# Editing a minibinder against a DUF2262 domain-containing protein

The target is a DUF2262 domain-containing protein from Xanthocytophaga.

Target sequence: MSLQEYTLNQQLGSYEKNALIFSNQVRIAFDEQETALFDLEEYTLQIEQRLDWVKSNKELLDAELFALYPGYLEDEDDWEENPISEQEFVNRIQIDGINFFQDLSFQIFYNDGDTFWGHSIIIEVNENCDIDQTTIWG

Starting binder: SEEERREELVKELIRYFKLAFGYNPAFVDPLEIVIDKINVEDAEELLEVVKKVVELGDEETVREFKELLEELAEKYQ

A model of the two together, with the target as the first chain:
Amino acid sequence: MSLQEYTLNQQLGSYEKNALIFSNQVRIAFDEQETALFDLEEYTLQIEQRLDWVKSNKELLDAELFALYPGYLEDEDDWEENPISEQEFVNRIQIDGINFFQDLSFQIFYNDGDTFWGHSIIIEVNENCDIDQTTIWG
Amino acid sequence: SEEERREELVKELIRYFKLAFGYNPAFVDPLEIVIDKINVEDAEELLEVVKKVVELGDEETVREFKELLEELAEKYQ
């Protein structure tokens, strides 16, 4: 639970580690400038508690992804002949990152398993683990 | 010097990139390919577009940045 689990990415100025969440390798990150403002051991302990919340609330997070499906269908003219199902849409979208802010609010990043360009989904969660917003790009 | 200019551009690029995308792996991974080797001209172009992302925040501008970043990642790979 210490900073020793994290590696400093000096170019980007982030502390990063990997965790296994929903059977995916997920990058957990926070900006190194956050360490200047807090007791770092307490901060990383608070991060771990929120990671436990993420691991325990897959259904709630999946519900956010399911809610995007109607808009996704409207935007994908190319799939008119053979649209993916709602379940297939959610199954293609895989968690790949979580970024924590100074106030312990966080962003959960998903991608649709395509190469560089595909859908990028962001679920924003406040420090009390209330989902504030879900955004899709792509 | 040219290298000093490049380093200044890269620092500004990373600053604006973090404002636009945070540590989203979909954008960080290709960025890491380019920032060690990116030349001044390409860094200026990429910085100009990420500033638009920060200013406008719309899907078209994000797409413009992502397409440019992908092109540069292939170039510097």

All structures and outcomes described here are computed predictions rather than measurements.

## Round 1: K18I

The K18I variant has a predicted affinity about equal to that of the reference, the best design so far, which here is the starting binder. In the binder's first helix, K18 donates a hydrogen bond to the backbone of target L12 and forms a salt bridge with target D31. Isoleucine can do neither, and only grazes those residues.

Elsewhere, binder Y23 gains packing against target L12, and binder E32 is no longer close to the like charge of target E16. These shifts may offset the lost polar contacts. The reference keeps K18.

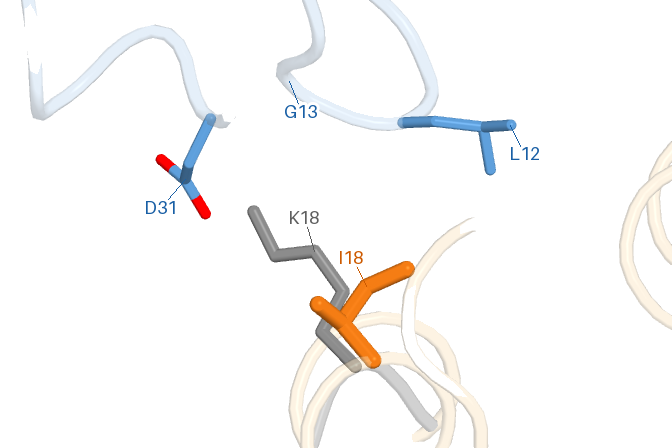
K18I beside target L12, G13 and D31, with the old side chain in gray, the new one in orange and the target's residues in blue. In every panel, a dashed line is a polar contact in that particular model; only those that persist from model to model count as bonds in the text.

## Round 2: K18M

Evaluated at the same position, K18M hurts predicted binding. Methionine is long and flexible like lysine but uncharged. It packs against target L12 and gives up both the backbone hydrogen bond and the salt bridge to target D31.

Isoleucine loses the same bonds at no clear cost, so their loss alone cannot explain the result. The difference may be that methionine brings none of the compensating shifts seen with isoleucine. The edit is dropped.

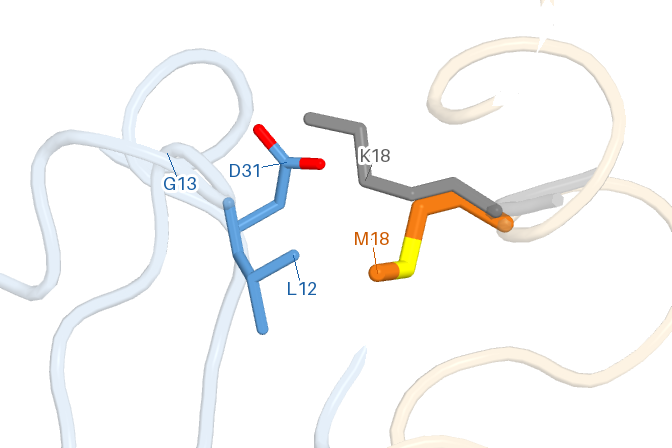
K18M with target L12, G13 and D31.

## Round 3: P30D

Compared with the reference, P30D is predicted to bind more weakly. Position 30 lies in the binder's second helix, and neither proline nor aspartate holds a steady contact with the target there. Nearby, however, binder F27 loses its packing against target W137.

The effect is probably indirect. Proline restricts the backbone, and a more flexible, charged residue may alter how this helix presents its other side chains. P30 stays.

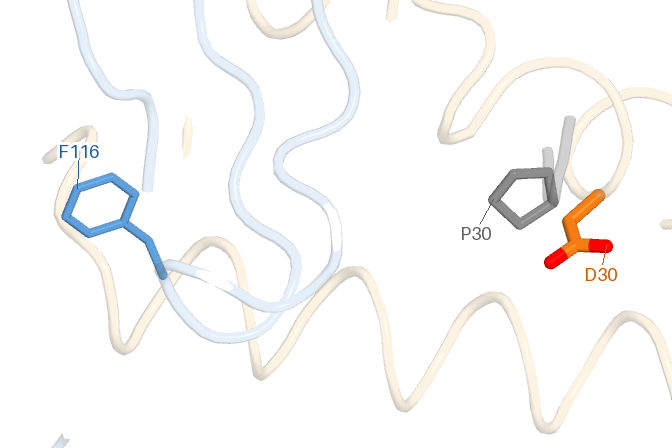
P30D with target F116.

## Round 4: P25Y

For the P25Y variant, predicted affinity falls far below that of the reference. Binder P25, early in the second helix, rests against target D96, G97 and F109. With tyrosine in its place, the complex can no longer be modelled with confidence, so there are no new contacts to compare.

Glycine has no side chain, which lets a compact ring such as proline's lie close to the target's strand at G97. The edit plausibly removes both this fit and a backbone constraint that helps start the helix. It is not kept.

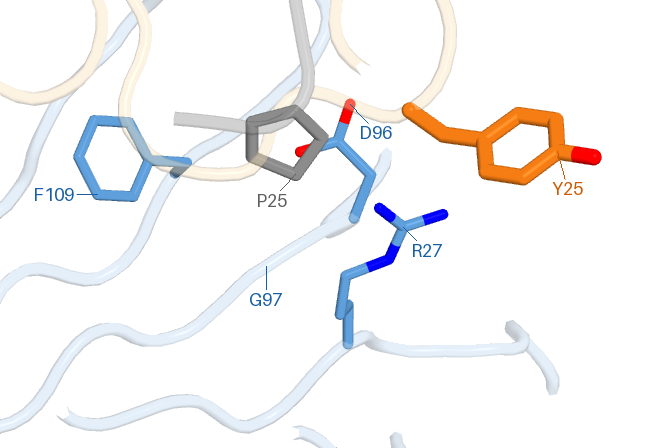
P25Y with target R27, D96, G97 and F109.

## Round 5: N24G

Carrying N24G, the binder is expected to attach less firmly. N24 sits in the loop between the binder's first two helices, where it packs against target F109 and hydrogen-bonds to target S120. Glycine loses the bond and keeps only a faint contact with F109.

Binder Y23 also loses its packing on target A29, and binder V62 its packing on target W137. These wider losses suggest that asparagine helps seat the loop, while glycine leaves it looser. The reference retains N24.

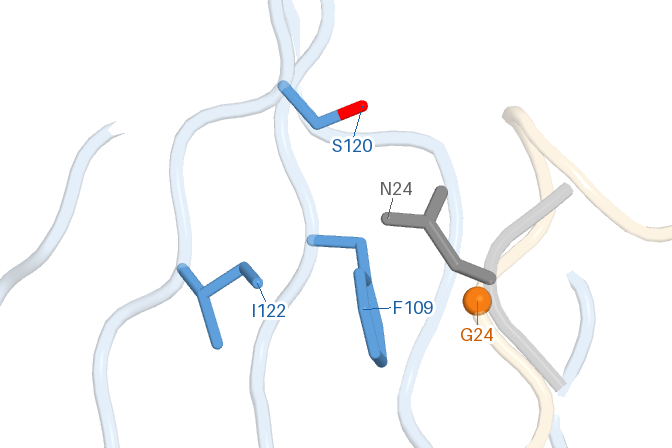
N24G with target F109, S120 and I122.

## Round 6: G22N

When G22N is introduced, the predicted complex is tighter. G22, in the same binder loop, has no lasting contact with the target. Asparagine reaches the target's strands, packing against F101 and forming a hydrogen bond with Q107.

Asparagine tolerates many of the loop conformations that favor glycine, and its amide can pair with that of a glutamine. It therefore seems to add contacts without straining the turn, enough to outweigh the loss of packing between binder F27 and target W137. The G22N design becomes the reference.

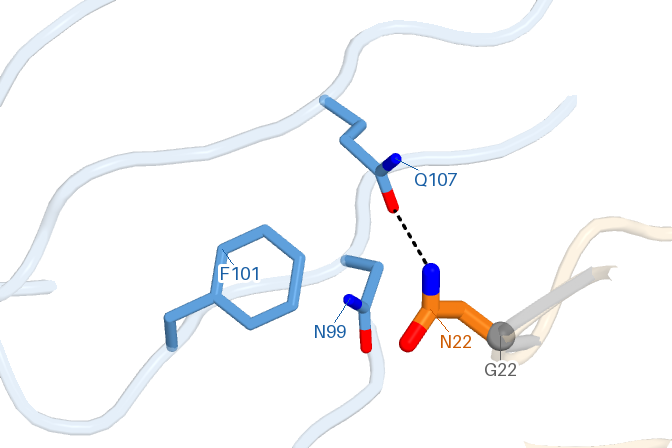
G22N with target N99, F101 and Q107.

## Round 7: K18R

The K18R variant shows decreased predicted affinity relative to the new reference. Arginine preserves both of lysine's interactions, the hydrogen bond to the backbone of target L12 and the salt bridge with target D31, and adds packing against L12.

The contacts do not explain the decline. Since isoleucine is tolerated here while arginine is not, positive charge alone is a poor guide to this position. K18 remains.

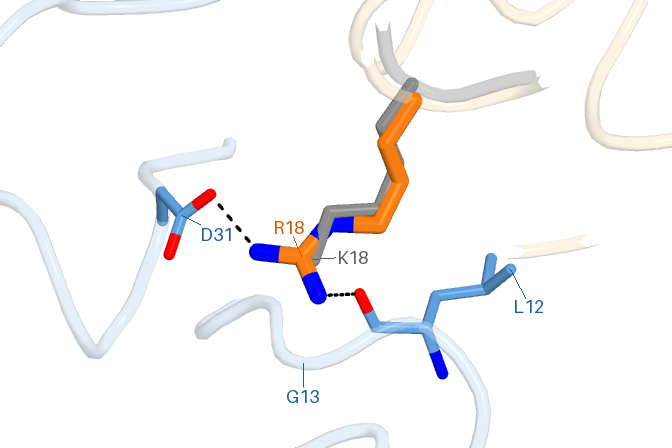
K18R with target L12, G13 and D31.

## Round 8: V28K

Evaluation of V28K shows that it hurts predicted binding. Binder V28, in the second helix, packs against target L12. Lysine keeps that contact and forms a salt bridge with target E16, but it also brings its positive charge close to target R27. Meanwhile, binder Y23 loses its hydrogen bond to the backbone of target G13.

The repulsion and the lost bond likely cost more than the salt bridge returns. A small nonpolar side chain can cover the leucine without disturbing either charged neighbor, and V28 is retained.

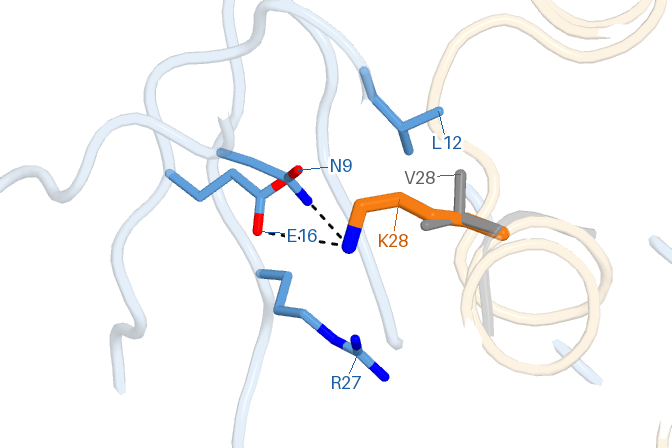
V28K with target N9, L12, E16 and R27.

## Round 9: P25V

Set against the reference, P25V is far weaker in predicted binding. The proline's packing on target D96, G97 and F109 again gives way to a complex with no reliably modelled arrangement.

Valine is close to proline in size, so bulk alone cannot account for both this result and that of tyrosine. What both replacements lack is proline's ring closed onto the backbone, which suggests that its particular shape and rigidity matter. P25 stays.

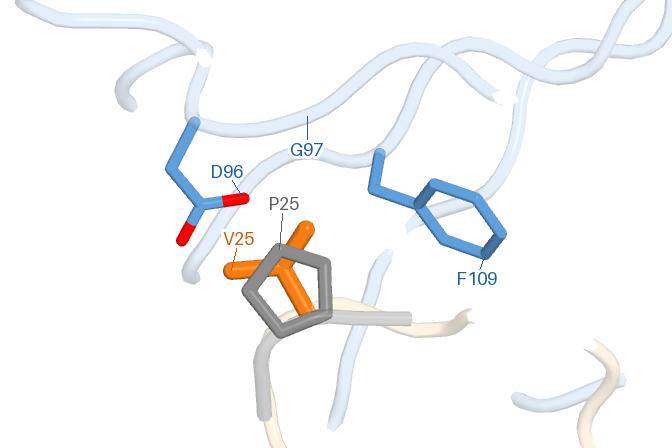
P25V with target D96, G97 and F109.

## Round 10: I35Q

With I35Q, predicted affinity for the target falls. Binder I35, farther along the second helix, packs against target Q11, and glutamine does the same without adding a hydrogen bond. Binder K18 and Y23 gain packing on target L12, and binder F27 regains target W137, while binder E32 loses its packing on L12.

The added contacts do not bring a better outcome. One possible reason is that a polar amide pays to shed water and finds no bonding partner in return. The edit is discarded.

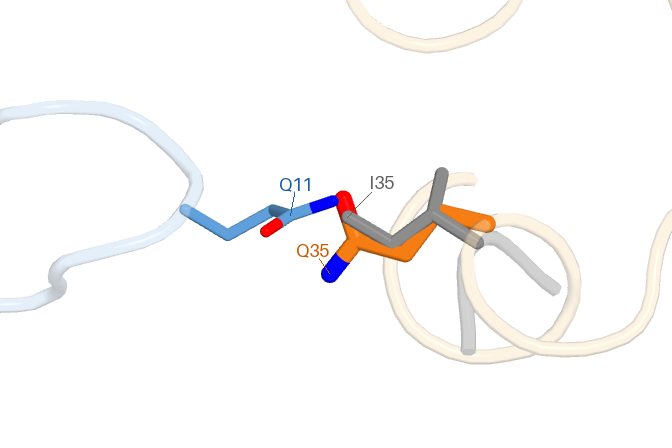
I35Q with target Q11.

## Round 11: A73V

Carrying A73V, the binder is predicted to hold the target more firmly. Position 73 is in the binder's fourth helix, and neither alanine nor valine makes a consistent target contact at this stage. The visible change lies elsewhere, as binder F27 recovers its packing on target W137.

The larger nonpolar side chain may adjust how the binder's helices sit together. That remains an inference, because the F27 contact also returns with I35Q without a net benefit. A73V joins G22N in the reference.

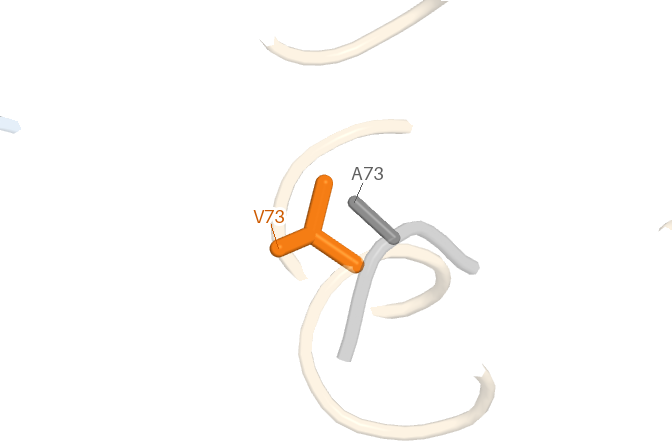
A73V, with no target residue close enough to be drawn.

## Round 12: A26M

When A26M is introduced, the modelled complex is about as tight as the reference. Binder A26, in the second helix, packs against target N111. Methionine keeps that contact and extends to target H119 and S120, while binder I14 loses its packing on target Q11.

There is evidently room for a longer side chain, but laying a nonpolar group on these polar residues seems to earn little. A26 is kept.

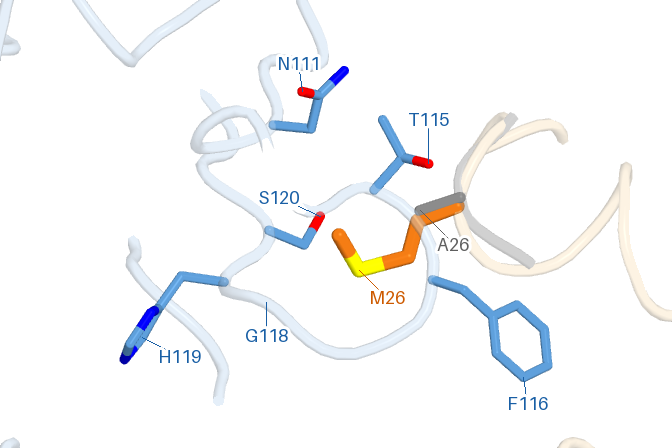
A26M with target N111, T115, F116, G118, H119 and S120.

## Round 13: E59D

The E59D variant roughly matches the reference in predicted affinity. Binder E59, in the fourth helix, hydrogen-bonds to the backbone of G138, the last residue of the target chain shown. Aspartate preserves the bond and also packs against G138.

The two acids differ by one methylene group and appear to serve equally well at this edge of the interface. The reference is unchanged.

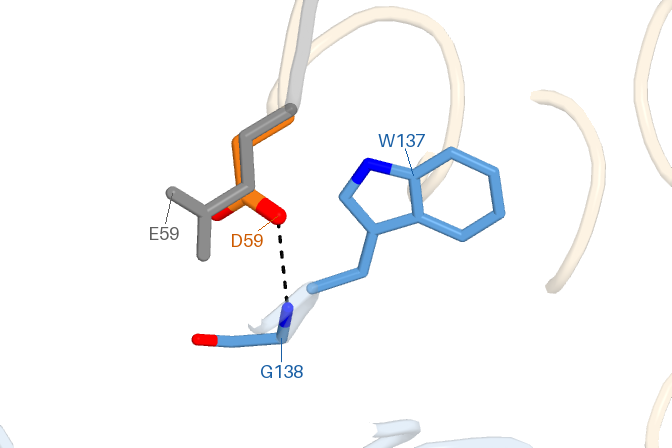
E59D with target W137 and G138.

## Round 14: F21Y

On evaluation, F21Y neither clearly helps nor hurts predicted binding. Binder F21, at the end of the first helix, packs against target W137. Tyrosine keeps this aromatic contact, and its hydroxyl adds no hydrogen bond to the target.

Other contacts shift in both directions. Binder P25, K66 and E67 gain packing on target R27, F116 and W117, respectively, and binder E32 is no longer near target E16. Binder F27 loses target W137, and binder D36 loses its hydrogen bond to target Q11. The changes apparently balance, and F21 stays.

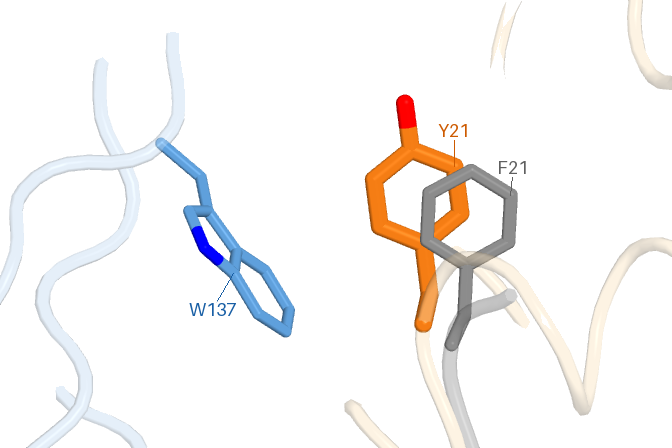
F21Y with target W137.

## Round 15: K66D

Compared with the reference, K66D is about equivalent in predicted binding. Binder K66, in the fourth helix, only brushes target G118, whereas aspartate packs against target W117 in the same loop.

Neither side chain forms a salt bridge with the target, which may explain why reversing the charge matters so little. The edit is not carried forward.

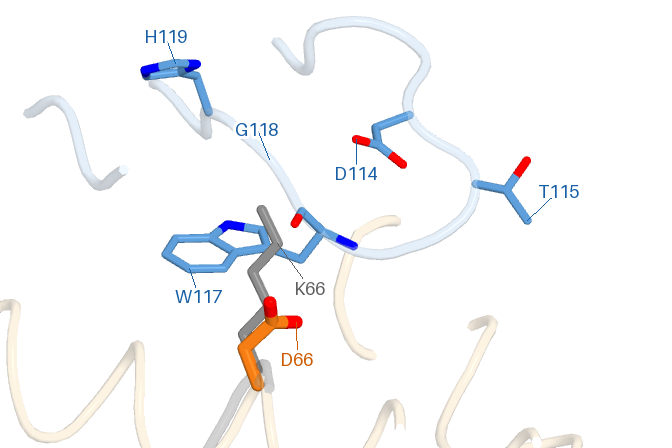
K66D with target D114, T115, W117, G118 and H119.

## Round 16: L31F

For the L31F variant, predicted affinity rises above that of the reference. Binder L31, in the second helix, makes only marginal contact with target L12, while phenylalanine packs against it. The larger ring likely completes a nonpolar cover over L12, alongside binder I14 and V28.

Binder P25 also gains packing on target R27, and binder E32 no longer lies close to the like charge of target E16. The improvement comes despite binder I14 losing its packing on target Q11 and binder N24 losing its hydrogen bond to target S120. L31F enters the reference.

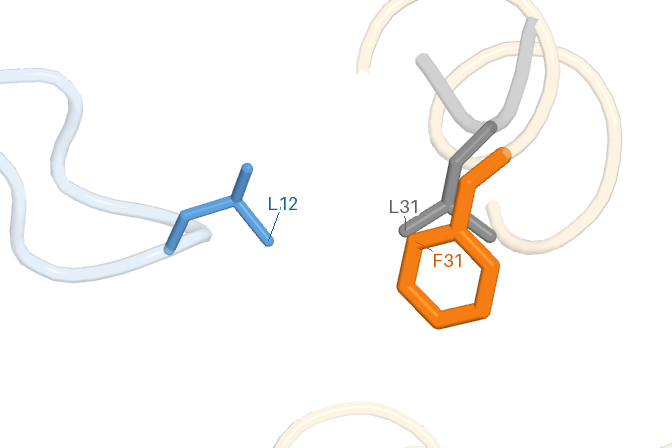
L31F with target L12.

## The resulting design

The best design carries G22N, A73V and L31F. Its predicted binding is far better than that of the starting binder, and its interface is modelled with confidence. In this complex, binder P30, E70 and V73 all pack against target F116, so position 73 may also contribute directly.

Final binder: SEEERREELVKELIRYFKLAFNYNPAFVDPFEIVIDKINVEDAEELLEVVKKVVELGDEETVREFKELLEELVEKYQ

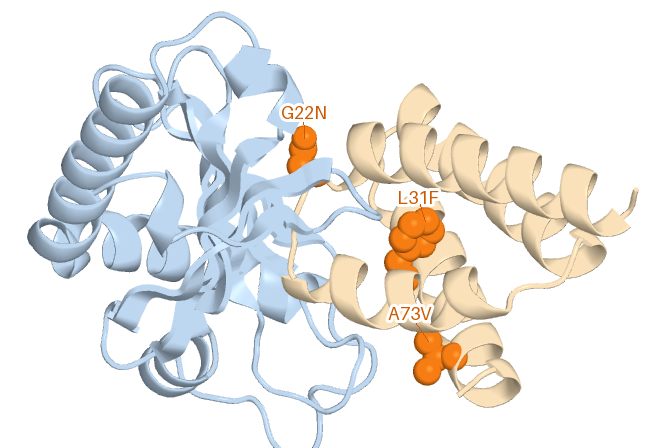
The whole final complex, with the target in pale blue, the binder in pale orange and the side chains that differ from the start as orange spheres.

## What this target wants from a binder

The predictions favor a well-defined turn laid against the target's strands. Binder N22 supplies a small amide for target F101 and Q107, and N24 rests on target F109. Between them, Y23, which is never edited, hydrogen-bonds to target D31 and to the backbone of target L12 and G13. Binder P25, against target D96, G97 and F109, is the most sensitive position tested.

The models also favor nonpolar cover for the target's hydrophobic side chains. Binder I14, V28 and F31 surround target L12, while binder F21, F27 and V62 meet target W137, with either phenylalanine or tyrosine serving at 21. Isoleucine is preferred to glutamine at binder position 35, and valine to alanine at 73. Salt bridges from binder K18 to target D31 and from binder D29 to target R27 persist, although isoleucine does about as well at 18. Binder positions 26, 59 and 66 accept the substitutions tried without clear gain.

The predictions argue against replacing binder P25, and against glycine at 24, aspartate at 30, and methionine or arginine at 18. They also disfavor a positive charge at binder position 28, where a salt bridge to target E16 comes with repulsion from target R27.